Researcher: The target is the hemerythrin-like domain-containing protein from Aliidiomarina halalkaliphila.

Target sequence: MALINEPVRALRDRTNNELVSFVLERFHKVHREQLSELLELAEKIERVHGDHPESPTGLYSLLSRIEKELEQHMMKEEQILFPMLLNGQYPAGPIMVMTSEHDEHEAAIAQILDVTNQLTIPEDGCGTWRHLYAKLNEFITDIRTHIEIENKVLFVSEHARSGQCCGSCQ

Starting binder: MFSFSSSSRIIIEELRLFMAAMFKEAPSEEEVEEFVEFFREKYPDSPEIREELDKFEEAWKKRNQ

In silico complex, binder last:
Amino acid sequence: MALINEPVRALRDRTNNELVSFVLERFHKVHREQLSELLELAEKIERVHGDHPESPTGLYSLLSRIEKELEQHMMKEEQILFPMLLNGQYPAGPIMVMTSEHDEHEAAIAQILDVTNQLTIPEDGCGTWRHLYAKLNEFITDIRTHIEIENKVLFVSEHARSGQCCGSCQ
Amino acid sequence: MFSFSSSSRIIIEELRLFMAAMFKEAPSEEEVEEFVEFFREKYPDSPEIREELDKFEEAWKKRNQ
């Protein structure tokens, strides 16, 4: 979908200071809030609808693991990598560690989609169930956008960003 | 009770991970010096961070003799 890629393309001409500030406010802060709400909703759905054949069994445990792993990931970015990027440094090894962790986050998204049957609300699903899956969709969309911005813009040196052929995408 | 010391919440294990990853990429002297000086200045009051940066710099110097 071209609309998903439009914010990423628009960010190529931003400074690292603007990019880091944007990622921190739009994604890191938001993800912490999203996960807090998702855990509460998932616990409620599994407790109330645990015997339902379409219950997303294991979602709370999965989100708990994702919360821990994402917090550790974001701390490495906030405390170590982003300060280096703001100083003009692009350490290949640490960046590879972070992009490898992004692959793990994509795998975790696949697990969310699996346990929720692709976010399909049961015919007799309640309003809380619909709210949970709507918030999960928002979280998944945000994580994918966050990863794309970091992988394709922020973790690429300013020289390499400006040297990319802009074909149809530039 | 809230805290403003967010920059002091660096995880020593995570810093070690990054230094090990950097070490494997055969960094130049300039890259090592910039990394070490940057984090010494950023965390001047942490003896644990200072010790880890010293170890990293010494290991790099010995390897590249």
């Amino acid at each position: 979908m071209a609309l998903i890629n439009e914010p990423v393309r628009a960010l190529r001409d931003r400074t690292n200071n603007e990019l880091v500030s944007f990622v921190l406010e739009r994604f890191h802060k938001v993800h912490r809030e999203q996960l807090s709400e998702l855990l509460e909703l998932a616990e409620k759905i599994e407790r109330v609808h645990g015997d339902h054949p379409e219950s997303p069994t294991g979602l709370y445990s999965l989100l708990s693991r994702i919360e821990k792993e994402l917090e550790q990931h974001m701390m490495k970015e906030e405390q170590i990598l982003f300060p280096m990027l703001l100083n003009g440094q692009y350490p290949a090894g640490p960046i590879m560690v972070m992009t490898s962790e992004h692959d793990e986050h994509e795998a975790a998204i696949a697990q969310i989609l699996d346990v929720t049957n692709q976010l399909t609300i049961p015919e007799d699903g309640c309003g809380t169930w619909r709210h949970l899956y709507a918030k999960l969709n928002e979280f998944i969309t945000d994580i994918r956008t966050h990863i794309e911005i970091e992988n394709k813009v922020l973790f690429v040196s300013e020289h390499a960003r400006s040297g990319q052929c802009c074909g149809s995408c530039q | 009770m809230f805290s403003f010391s967010s920059s002091s919440r660096i995880i020593i294990e995570e810093l070690r991970l990054f230094m090990a990853a950097m070490f494997k990429e055969a960094p130049s002297e300039e890259e090592v010096e910039e990394f070490v000086e940057f984090f010494r200045e950023k965390y001047p009051d942490s003896p644990e961070i200072r010790e880890e940066l010293d170890k990293f710099e010494e290991a790099w110097k010995k390897r590249n003799q």

Modeller: All structures and binding outcomes here are computed predictions, not measurements.

Researcher: In the first round, does changing binder leucine 17 to alanine make binding tighter or looser?

Modeller: Neither; predicted binding is about the same, so the starting design remains our template, the best so far. Leu17, in helix 1, has no steady target contact and alanine only grazes target Lys76, so there seems little to lose.

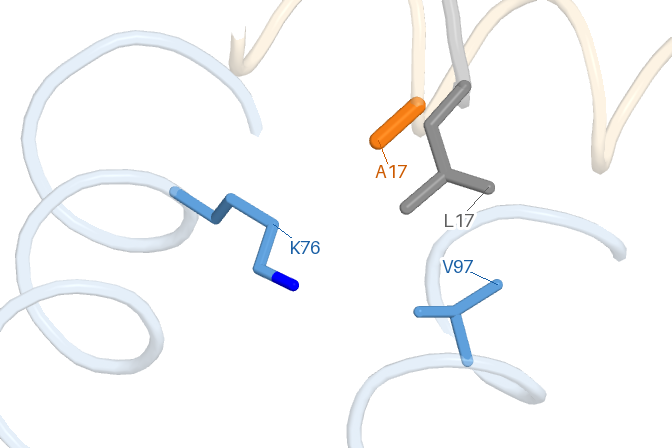
Leucine 17 to alanine near target Lys76 and Val97, with the old side chain gray, the new one orange and target residues blue. The close-ups each come from a single predicted structure, whose polar contacts are dashed; the text counts only contacts that most of the models share.

Researcher: Is phenylalanine 35 to tryptophan expected to increase affinity?

Modeller: No, a decrease is expected. Phe35, in the binder's helix 2, rests against target Met84. The variant has no reliable pose; perhaps the larger ring doesn't fit.

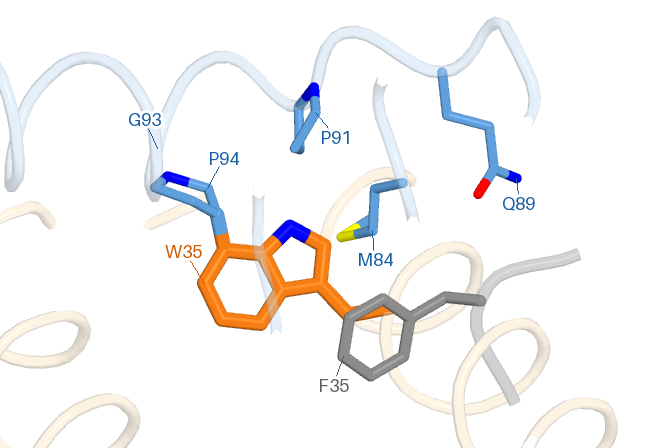
Phenylalanine 35 to tryptophan, with target Met84, Gln89 and Pro94.

Researcher: Does phenylalanine 35 to glutamate push affinity up or down?

Modeller: Far down, in the prediction. Its placement is uncertain, but burying a charge against target Met84 would probably be costly.

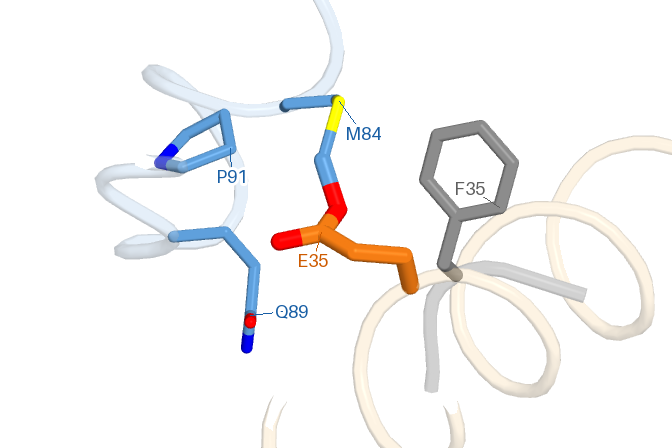
Phenylalanine 35 to glutamate, with target Met84, Gln89 and Pro91.

Researcher: And phenylalanine 35 to asparagine: tighter or looser?

Modeller: Looser, as modelled, again without a dependable pose. A small polar amide probably cannot replace the ring's hydrophobic contact with target Met84. The template keeps Phe35.

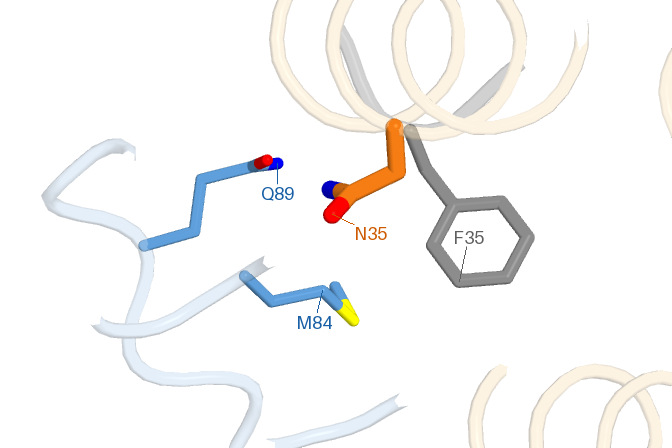
Phenylalanine 35 to asparagine, overlaid on the earlier pose near target Met84 and Gln89.

Researcher: Should phenylalanine 18 to glutamine raise affinity?

Modeller: No, a drop is predicted. From helix 1, binder Phe18 touches target Lys76, Ile80, Leu81, Pro94, Val97 and Met98. Glutamine's contacts are uncertain, but it is probably too polar for this largely greasy patch.

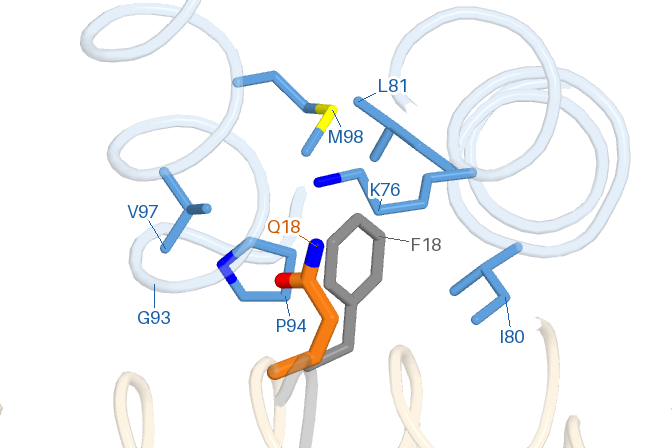
Phenylalanine 18 to glutamine, with target Ile80, Pro94 and Val97.

Researcher: Which way does phenylalanine 39 to tyrosine move affinity?

Modeller: Down, by prediction. Binder Phe39, in helix 2, lies against target Ile80 and Met84. The variant can't be placed reliably; its added hydroxyl may lack a partner there.

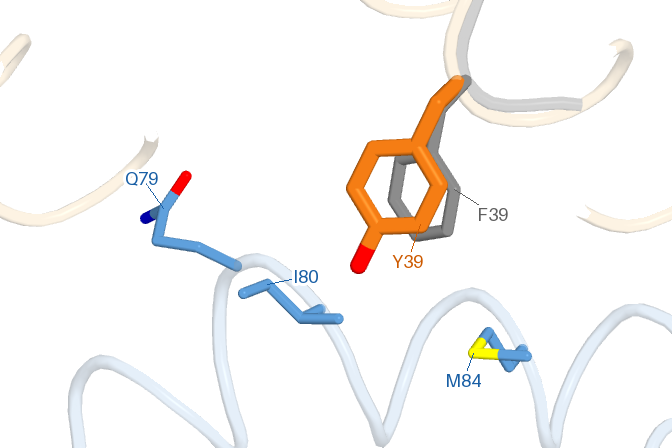
Phenylalanine 39 to tyrosine, overlaid on the earlier pose near target Gln79, Ile80 and Met84.

Researcher: Does alanine 21 to isoleucine tighten or loosen binding?

Modeller: It loosens predicted binding. Binder Ala21, in helix 1, meets target Val97. Isoleucine may be too bulky, though there is no trustworthy pose to confirm that.

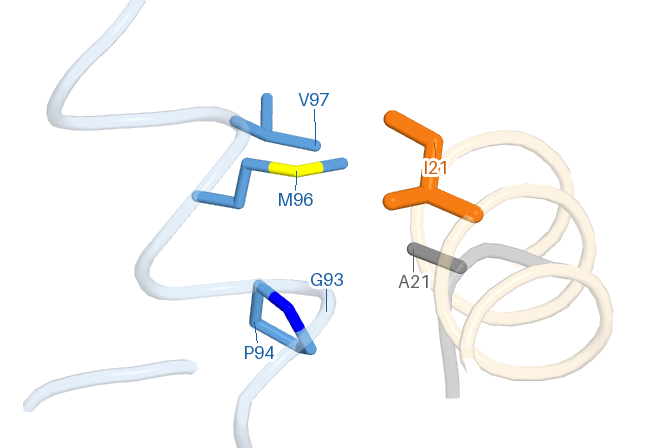
Alanine 21 to isoleucine, with target Gly93, Met96 and Val97.

Researcher: Is a gain expected from phenylalanine 18 to tryptophan?

Modeller: No, a loss is expected. The new contacts are unclear, but the broad, rigid double ring may not fit where phenylalanine meets target Ile80 and Pro94.

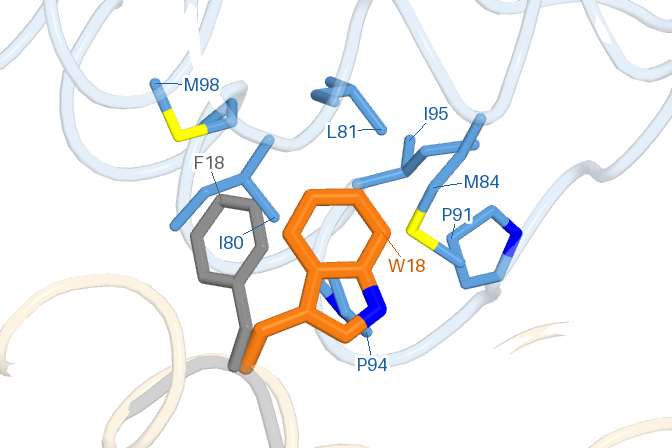
Phenylalanine 18 to tryptophan, overlaid on the earlier pose near target Ile80, Leu81 and Pro94.

Researcher: Phenylalanine 18 to tyrosine, then: up or down?

Modeller: Computed affinity goes down, and the pose is unsettled. Tyrosine adds only a hydroxyl, which may crowd the hydrophobic patch or lose its water without compensation.

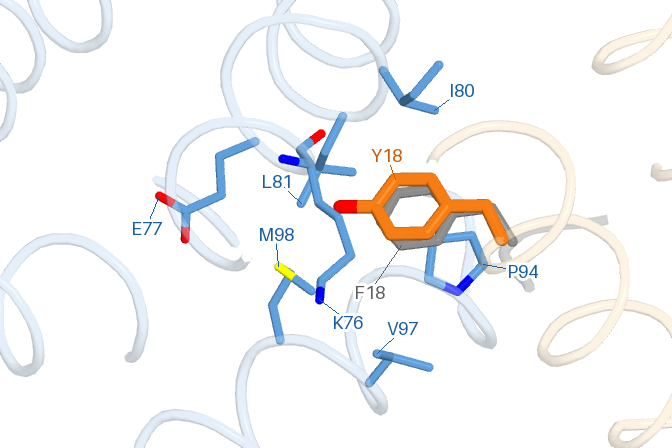
Phenylalanine 18 to tyrosine, with target Ile80, Leu81 and Met98.

Researcher: Does phenylalanine 39 to lysine give a tighter or looser hold?

Modeller: Far looser, in the prediction. No convincing pose emerges; a charged amine probably suits target Ile80 and Met84 much less than the ring does. The template is still the starting design.

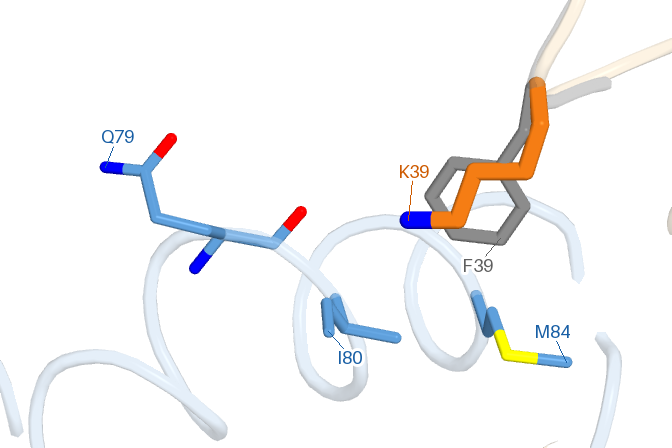
Phenylalanine 39 to lysine, overlaid on the earlier pose near target Ile80 and Met84.

Researcher: Is glutamate 14 to leucine expected to increase affinity?

Modeller: Yes, an increase is expected, and this becomes the template. Binder Glu14, in helix 1, touches only target Lys76; leucine keeps that contact and adds Met75, Gln79 and Ile80. Covering nonpolar surface, perhaps including the lysine's carbon chain, seems worth more than offering an opposite charge. Binder Glu34 also gains contact with target Gln89.

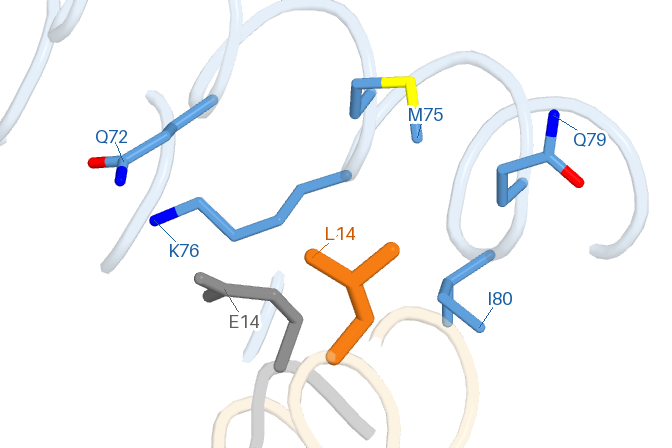
Glutamate 14 to leucine, with target Met75, Lys76, Gln79 and Ile80.

Researcher: With Leu14 in the template, does phenylalanine 18 to tyrosine push affinity up or down?

Modeller: Far down, as modelled. Here binder Phe18 touches target Lys76, Ile80, Leu81, Pro94 and Met98, while the variant lacks a reliable placement. The hydroxyl appears unwelcome in either template.

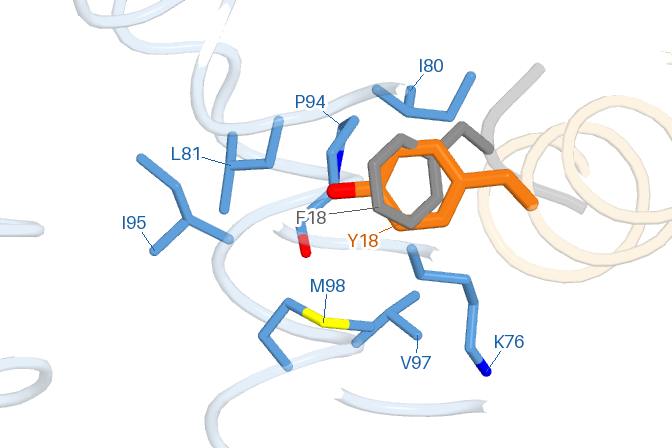
Phenylalanine 18 to tyrosine, with target Lys76, Ile80, Pro94 and Met98.

Researcher: Is binding tighter or looser with alanine 21 to valine?

Modeller: Neither; it is predicted to be about equal, so Ala21 stays. Alanine here touches target Gly93 and Val97, valine only Val97, and binder Phe18 loses target Leu81. The extra bulk seems to buy nothing.

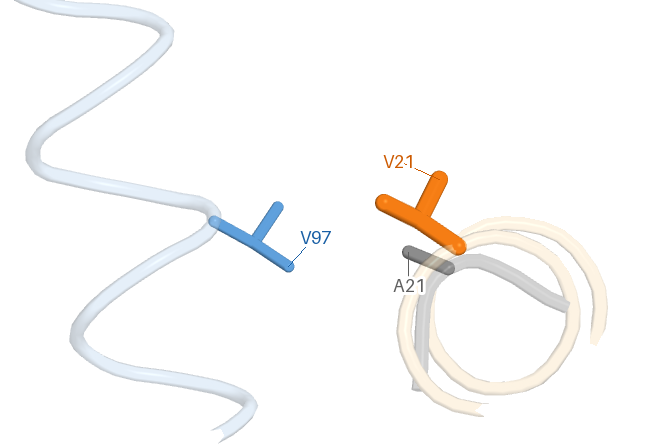
Alanine 21 to valine beside target Val97, with the old binder overlaid on the new pose.

Researcher: Should glutamate 34 to asparagine raise affinity?

Modeller: No, little difference is expected, and the template keeps Glu34. Both side chains reach from helix 2 to Gln89 in a target loop, suggesting the charge isn't essential.

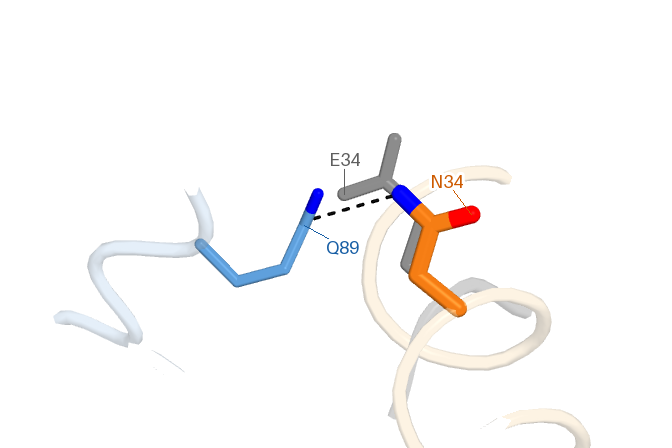
Glutamate 34 to asparagine beside target Gln89.

Researcher: Which way does phenylalanine 38 to tryptophan move affinity?

Modeller: Down, by prediction, so Phe38 stays. This helix 2 ring lies against target Pro83, Met84 and Asn87. Tryptophan retains only Met84 of those, while touching and hydrogen bonding to target Gln89. Binder Met22 gains target Gly93, but binder Leu15, Phe18 and Glu34 lose target Ile80, Leu81 and Gln89, respectively. The hydrogen bond apparently doesn't repay the lost packing.

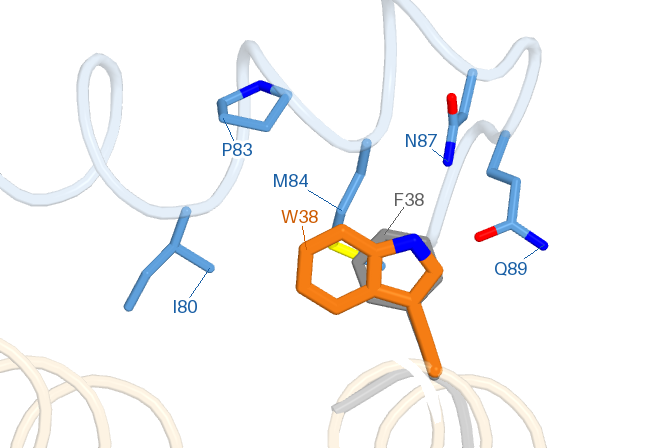
Phenylalanine 38 to tryptophan near target Pro83, Met84 and Gln89, with the old binder overlaid on the new pose.

Researcher: Does phenylalanine 18 to methionine tighten or loosen binding?

Modeller: It tightens predicted binding greatly, and the variant becomes the template. Methionine keeps target Ile80 and Pro94, adds Val97, and gives up Lys76, Leu81 and Met98. Binder Leu17 now reaches target Gln72, and binder Met22 reaches target Gly93. Contacts alone don't explain so large a gain; a flexible nonpolar chain may let the helix settle more comfortably.

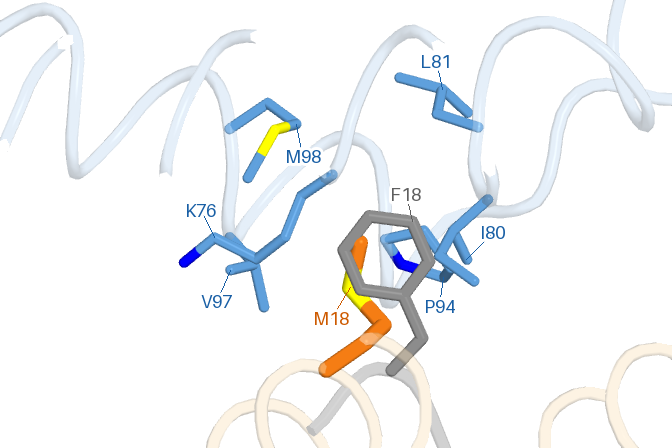
Phenylalanine 18 to methionine, with target Ile80, Pro94 and Val97.

Researcher: Which design is best overall?

Modeller: The one carrying glutamate 14 to leucine and phenylalanine 18 to methionine. It is predicted to bind far better than the start, with a confidently modelled interface.

Final binder: MFSFSSSSRIIIELLRLMMAAMFKEAPSEEEVEEFVEFFREKYPDSPEIREELDKFEEAWKKRNQ

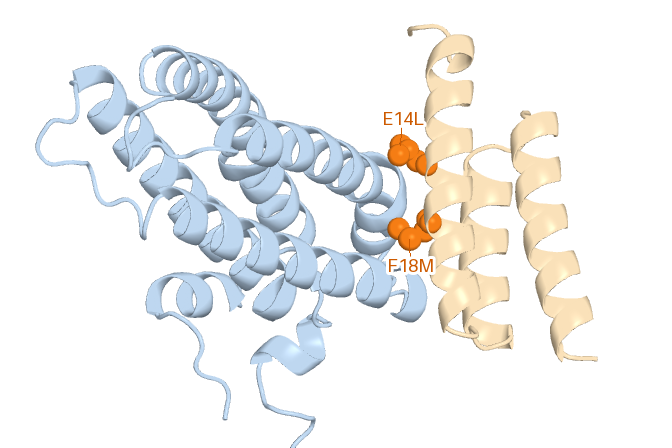
The final complex, with the target pale blue, the binder pale orange and the changed side chains, Leu14 and Met18, as orange spheres.

Researcher: What does this target want from a binder?

Modeller: The predictions favor well-fitted nonpolar side chains over target Ile80, Met84, Pro94 and Val97. On binder helix 1, that means leucine at 14, flexible methionine at 18 and something small at 21, where alanine suffices and valine is tolerated. On helix 2, they favor phenylalanine at 35, 38 and 39, around target Met84.

Binder positions 17 and 34 tolerate the changes tried, though in the final design Leu17 touches target Gln72 and Glu34 hydrogen bonds to target Gln89. The predictions argue against polar groups at binder positions 18, 35 and 39, especially glutamate at 35 or lysine at 39, and against excess bulk: tryptophan at 18, 35 or 38, and isoleucine at 21.